Student: The target is a DUF2793 domain-containing protein from Azospirillum, possibly just one domain of it. Its sequence is: MTSFPLPPGFALDDIVALTLIAAEMARVRTAEQRPADGDAVYTDGDLAAAGGVYLLNAGASDLVRADYPPGKPCDLWPWANDQWKPKSPIRDAVRGCALGAFEISRRLRAGEPVEG

The starting design is a 67-residue minibinder: MSNVDFDAVAKRERSKVKYNPKLEGDRDFAVNFFRGILESNEAEVTEAELARFLSIIYAFVDSFEDD

A model of the two together, with the target as the first chain:
Amino acid sequence: MTSFPLPPGFALDDIVALTLIAAEMARVRTAEQRPADGDAVYTDGDLAAAGGVYLLNAGASDLVRADYPPGKPCDLWPWANDQWKPKSPIRDAVRGCALGAFEISRRLRAGEPVEG
Amino acid sequence: MSNVDFDAVAKRERSKVKYNPKLEGDRDFAVNFFRGILESNEAEVTEAELARFLSIIYAFVDSFEDD
């Protein structure tokens, strides 16, 4: 087994961010009982779309965020309103990234190439 | 990881969060994932930095109750 140093400029907080995303993905798979093969239905890109809406919310001002409380997502949200559950900016960002990672995972399982 | 005792720091920071046995699996996964990255890359971390990062990870996992 070979180990190697982190790339130049890579912050330890970057590792923490990746850790939070992984923890959220694990929560979705286990606590919400959404196994990977269930994602196959989202061929319209809804995982990526939902992730994008959480990321927009994470970057939004407090005033804008107040317009989209739990249950009242923006028009770009692809799922039922009651599945929209925003929290703090960090939690929204983590959730958005986790959904993006699930989109990647779904496409890899479907055999899509990584080149591009 | 230089001379910092990961397990000792993790135990100390774990003692500061609410008891919730349903979250213990989530805590273990997150901490082991974090540790694995640090160890595989021989990342240098001080005890203070490790405590800060583990505190953040535990608080984040603890927030899963709010969902």

Where does it sit?

Tutor: Mainly along the target's helical stretch from L12 to T30, with S3 to L6 at one end of the site and K87, R91 and V94 at the other. All structures and binding effects here are computed, and only experiments could confirm them.

Student: What does A43F do to the binder?

Tutor: It is predicted to impair binding. The loop alanine only grazes target L6 and L12, while phenylalanine rests against both and I15. The added contact doesn't explain the decline.

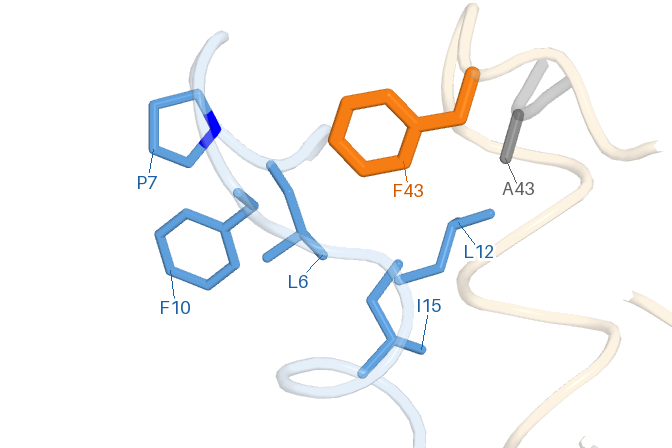
A43F beside target L6, L12 and I15, with the old side chain gray, the new one orange and target residues blue. These views use one predicted model apiece and draw its polar contacts as dashes; the description keeps to bonds found in a majority of the models.

Student: What about E42K with F64Y?

Tutor: The modelled interface deteriorates. In the loop, lysine loses glutamate's hydrogen bond to target S3. On helix 3, tyrosine keeps the contact with target R27 and trades packing against A23 for a hydrogen bond to its backbone. Binder N41 gains contact with target P5, but binder D66 loses its salt bridge, and S63 its packing, with target R91. Either change could be responsible.

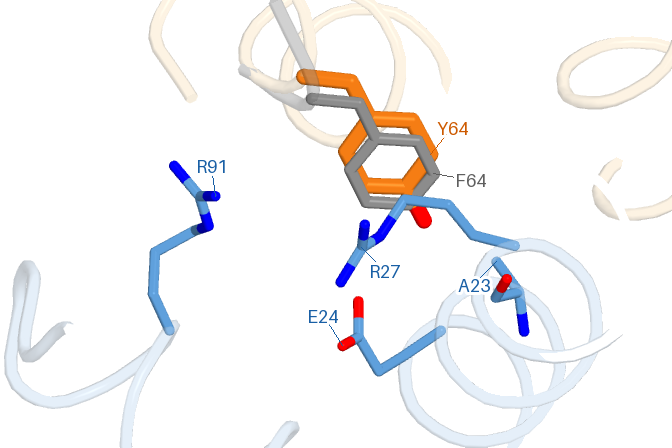
F64Y with target A23, E24, R27 and R91.

Student: And F60W?

Tutor: This design is predicted to bind far more weakly, with no reliable placement on the target. F60, on helix 3, nestles against target L20, R91 and V94, and tryptophan may be too large for that space.

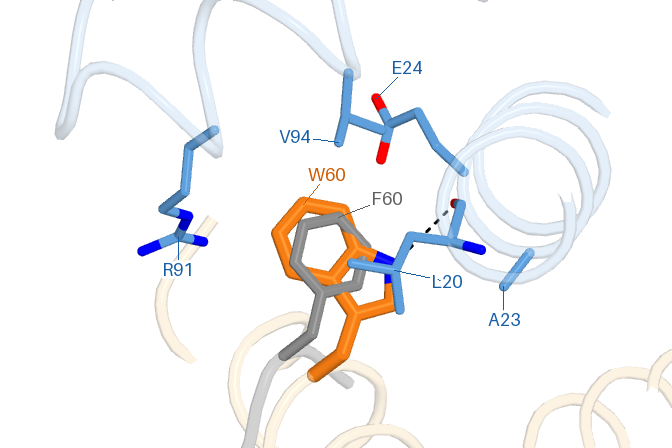
F60W among target L20, R91 and V94.

Student: How does I57N fare?

Tutor: The modelled interface deteriorates sharply, leaving the binder's position uncertain. Isoleucine on helix 3 lies against target T19. Asparagine is polar and a poorer helix former, so it could disturb both packing and fold.

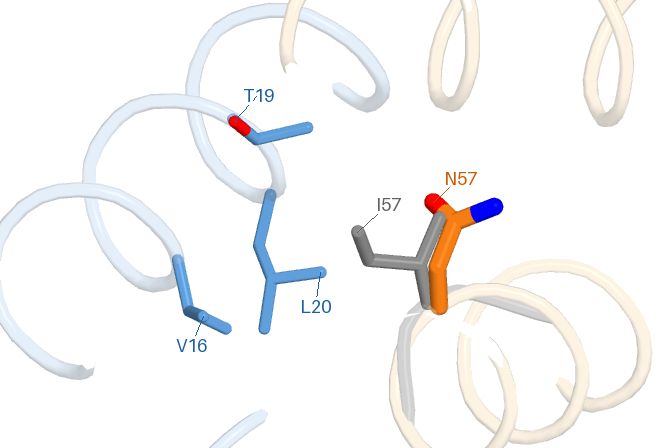
I57N near target V16, T19 and L20.

Student: E42S together with F60I?

Tutor: They are predicted to impair binding severely, and no dependable arrangement emerges. Serine may not reach target S3 as glutamate does, and branched isoleucine lacks the flat ring that meets target L20 and V94.

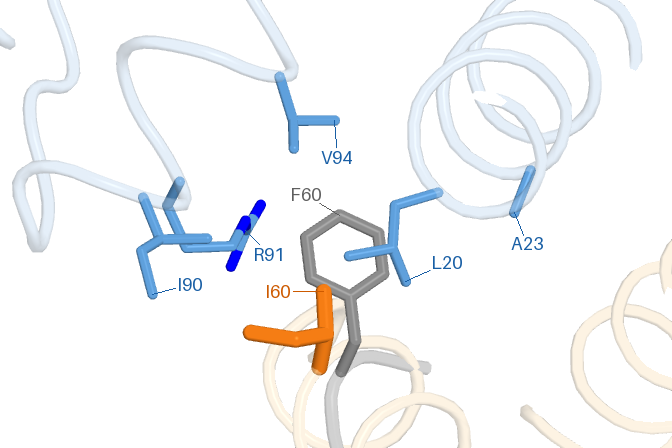
F60I beside target L20, R91 and V94.

Student: N41L with F60V?

Tutor: Predicted binding is much weaker, without a credible docking. N41, on helix 2, touches target L6, which leucine might seem to suit. Valine, though, is much smaller than phenylalanine and could leave a gap beside target L20. The two effects can't be separated.

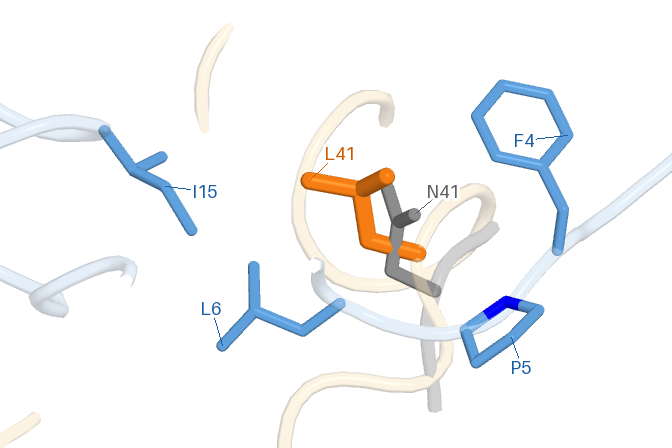
N41L near target F4, P5 and L6.

Student: What happens with F60L and D66W?

Tutor: The modelled interface deteriorates greatly, and the binder's placement is unresolved. Leucine stays hydrophobic but gives up the ring, while tryptophan in the tail cannot reproduce aspartate's salt bridge to target R91.

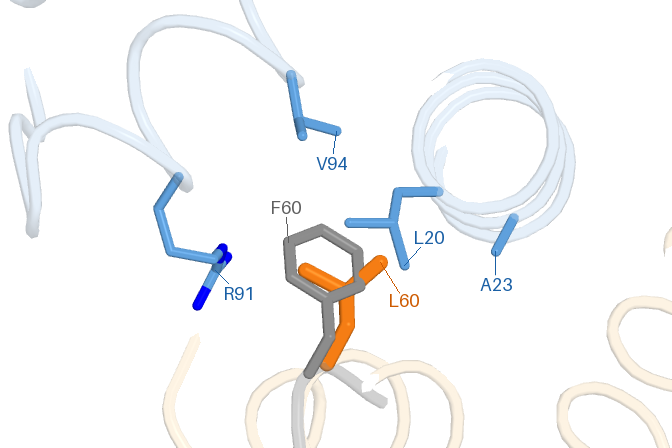
F60L with target L20, R91 and V94.

Student: And F34D with F60M?

Tutor: This pair is predicted to impair binding heavily, with no trustworthy complex. F34, on helix 2, covers target I15, V16 and T19, where burying a charge is probably costly. Flexible methionine may also fill the ring's space at 60 poorly.

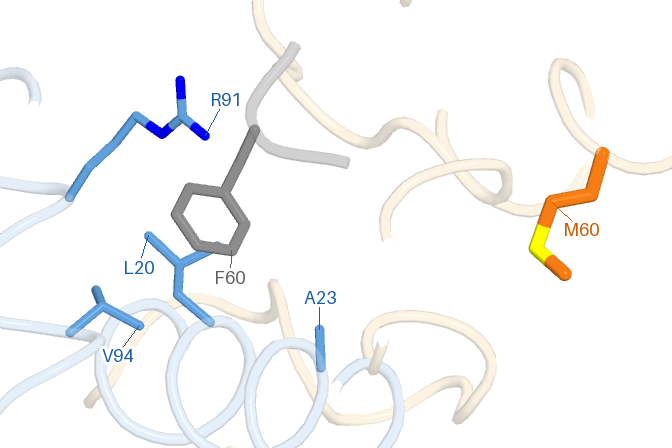
F60M, laid onto the earlier design's pose, near target L20, R91 and V94.

Student: F29L plus D67W?

Tutor: The design is predicted to bind far more weakly, and its orientation is unclear. F29, on helix 2, lies over target A22, A23 and A26, which leucine may cover less fully. Replacing the terminal D67 removes a like charge near target E24, but also the side chain that forms salt bridges with R27, K87 and R91.

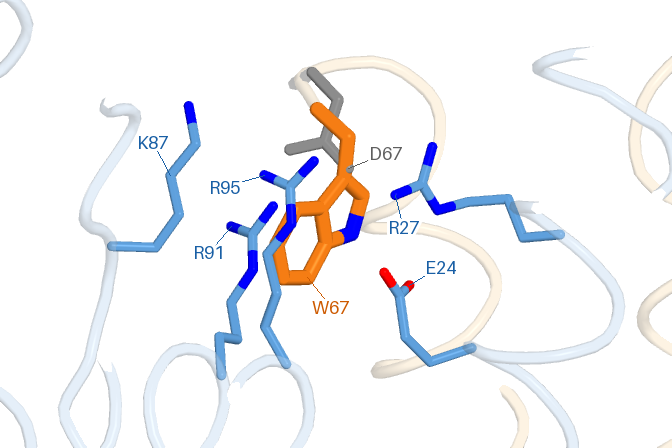
D67W among target E24, R27, K87 and R91.

Student: What about E42K with I57L?

Tutor: The modelled interface deteriorates. Leucine still meets target T19, and lysine touches target S3 without the hydrogen bond. Both designs containing E42K lose that bond and decline, which is suggestive, but neither isolates it.

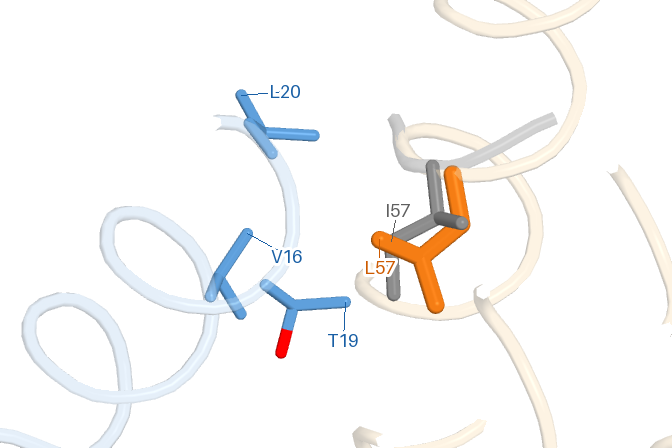
I57L beside target V16, T19 and L20.

Student: D26R and F60Y?

Tutor: They are predicted to impair binding drastically, leaving no convincing fit. D26, on helix 2, just brushes target R27 and T30, so arginine could bring like charges together. Tyrosine adds a hydroxyl that may sit badly near target L20 and V94.

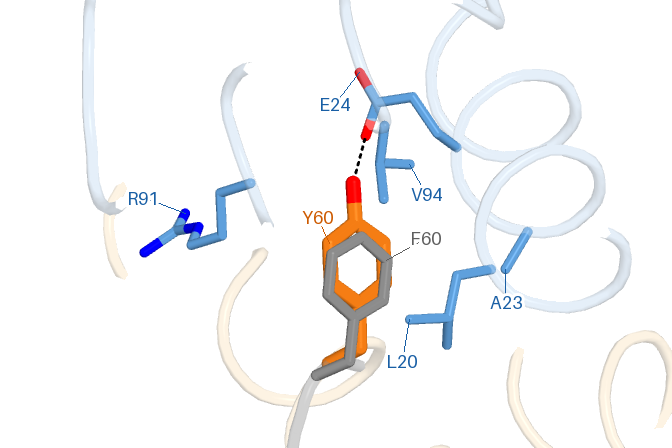
F60Y near target L20, R91 and V94.

Student: How about F33H with S63T?

Tutor: The modelled interface deteriorates badly, with no settled position for the binder. Histidine makes the helix 2 ring over target T19 and A22 more polar. On helix 3, threonine's extra methyl might disturb the hydrogen bonding that S63 makes with target R91.

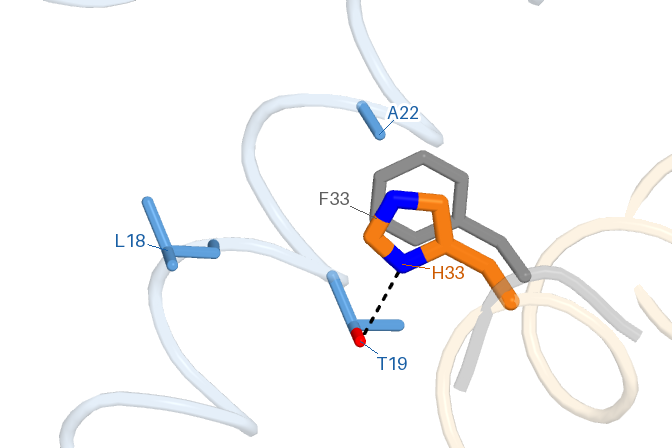
F33H alongside target L18, T19 and A22.

Student: G25E with E65D?

Tutor: This design is predicted to bind more tightly and becomes the parent. Neither position, on helices 2 and 3 respectively, contacts the target steadily before or after, so contacts don't explain it. Replacing glycine might stabilize helix 2.

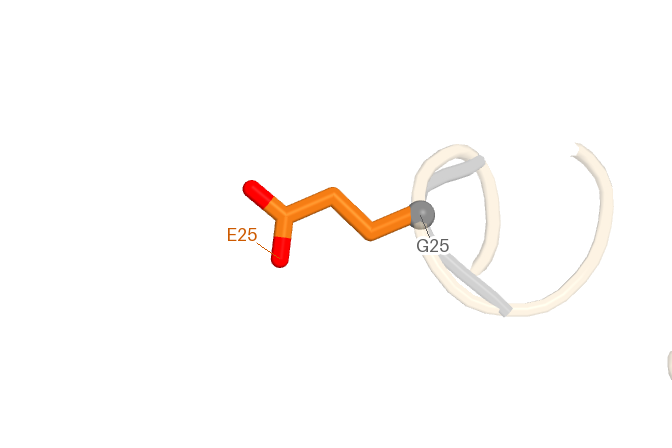
G25E, with no target residue close enough to draw.

Student: What does F53Q do to this parent?

Tutor: It is predicted to impair binding. On helix 3, phenylalanine contacts target L12, D13 and V16, whereas glutamine retains only V16. A polar amide may be unwelcome beside those hydrophobic side chains.

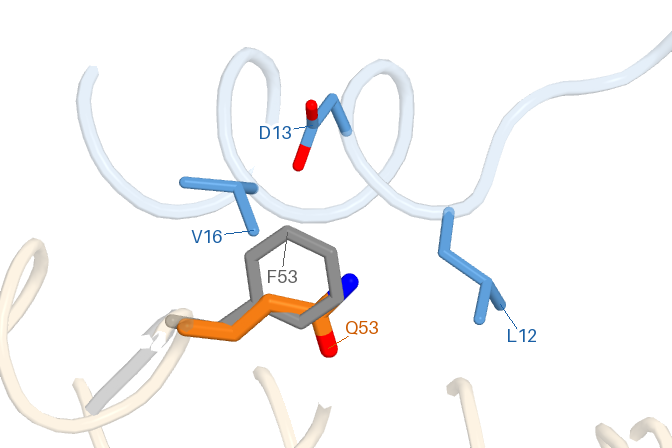
F53Q with target L12, D13 and V16.

Student: And E39L?

Tutor: Predicted binding is weaker. The helix 2 glutamate skims target S3, and leucine makes no lasting contact. So small a loss explains little, though an exposed hydrophobic group may be unfavorable.

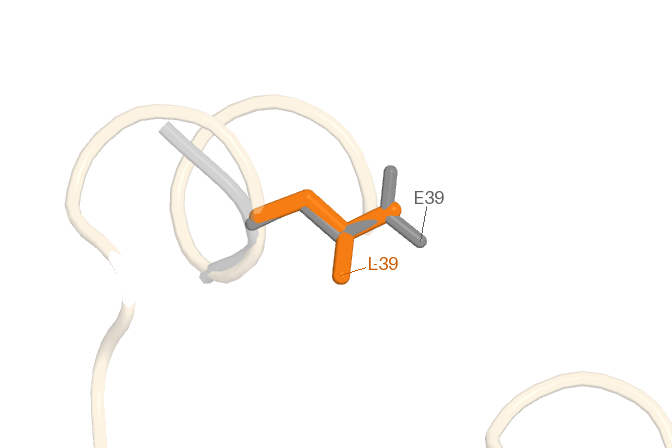
E39L, with no target residue within drawing range.

Student: What about F53A?

Tutor: The modelled interface improves, making this the new parent. Alanine only grazes target L12 and V16, but binder F34 now reaches L12. Perhaps a small, nonpolar side chain lets its neighbors settle closer. It also suggests that glutamine's problem isn't simply the missing ring.

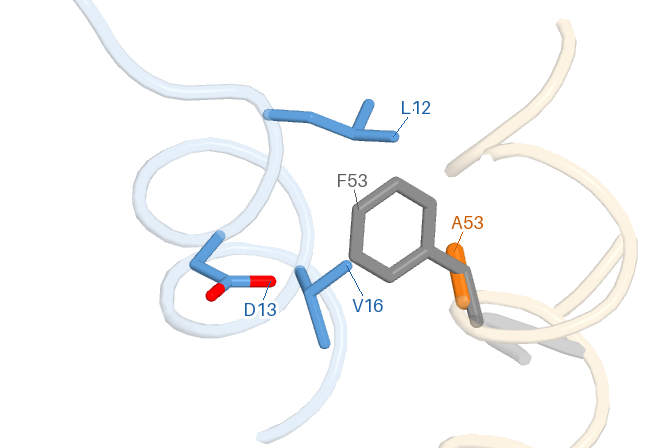
F53A beside target L12, D13 and V16.

Student: A30L with A53G?

Tutor: The design is predicted to bind much more weakly, and no reliable complex forms in the prediction. A30, on helix 2, lightly touches target T19 and A23, so leucine may crowd them. Glycine removes the methyl near target L12 and V16 and could loosen helix 3.

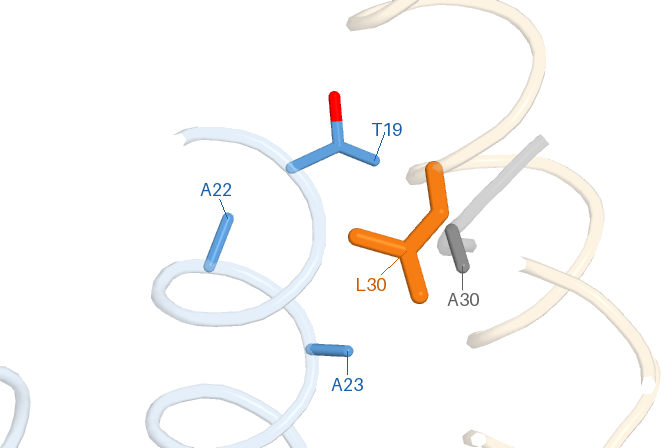
A30L facing target T19, A22 and A23.

Student: And A43I with D62A?

Tutor: They are predicted to improve binding, and both are kept. Isoleucine turns the loop's glancing contact with target L6 into real packing, perhaps fitting better than phenylalanine's ring does. Position 62 has no steady target contact either way, though alanine may favor helix 3. Neither change can take sole credit.

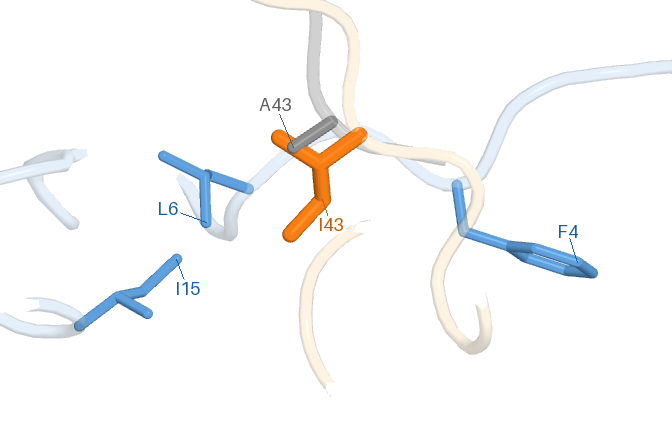
A43I near target F4, L6 and I15.

Student: Which design is best overall?

Tutor: That one, carrying G25E, A43I, F53A, D62A and E65D. It is predicted to bind far more tightly than the start, with a confidently modelled interface. Its sequence is: MSNVDFDAVAKRERSKVKYNPKLEEDRDFAVNFFRGILESNEIEVTEAELARALSIIYAFVASFDDD

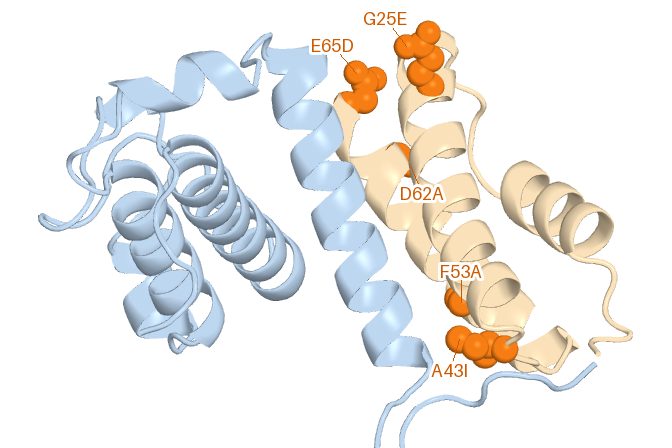
The final complex, with the target pale blue, the binder pale orange and side chains that differ from the start as orange spheres.

Student: So what does this target want from a binder?

Tutor: The predictions favor a hydrophobic face along the target's helix, made from binder F29, F33, F34, I37, I57, F60 and F64. Single changes give the clearest support for phenylalanine rather than tryptophan at 60, a nonpolar side chain at 57 and alanine at 53. Every other replacement of F60 also fares badly, though always alongside another change.

At one end, the favored design sets binder I43 against target L6, V45 against L12, E42 against S3 and R52 opposite D13. At the other, binder S63 and D66 engage target R91, and D67 pairs with K87.

The predictions argue against polar residues in the hydrophobic face, phenylalanine at 43 and leucine at 39. Less certainly, because the changes come paired, they discourage lysine at 42, bulk at 30, glycine at 53 and replacing the acidic tail residues with tryptophan.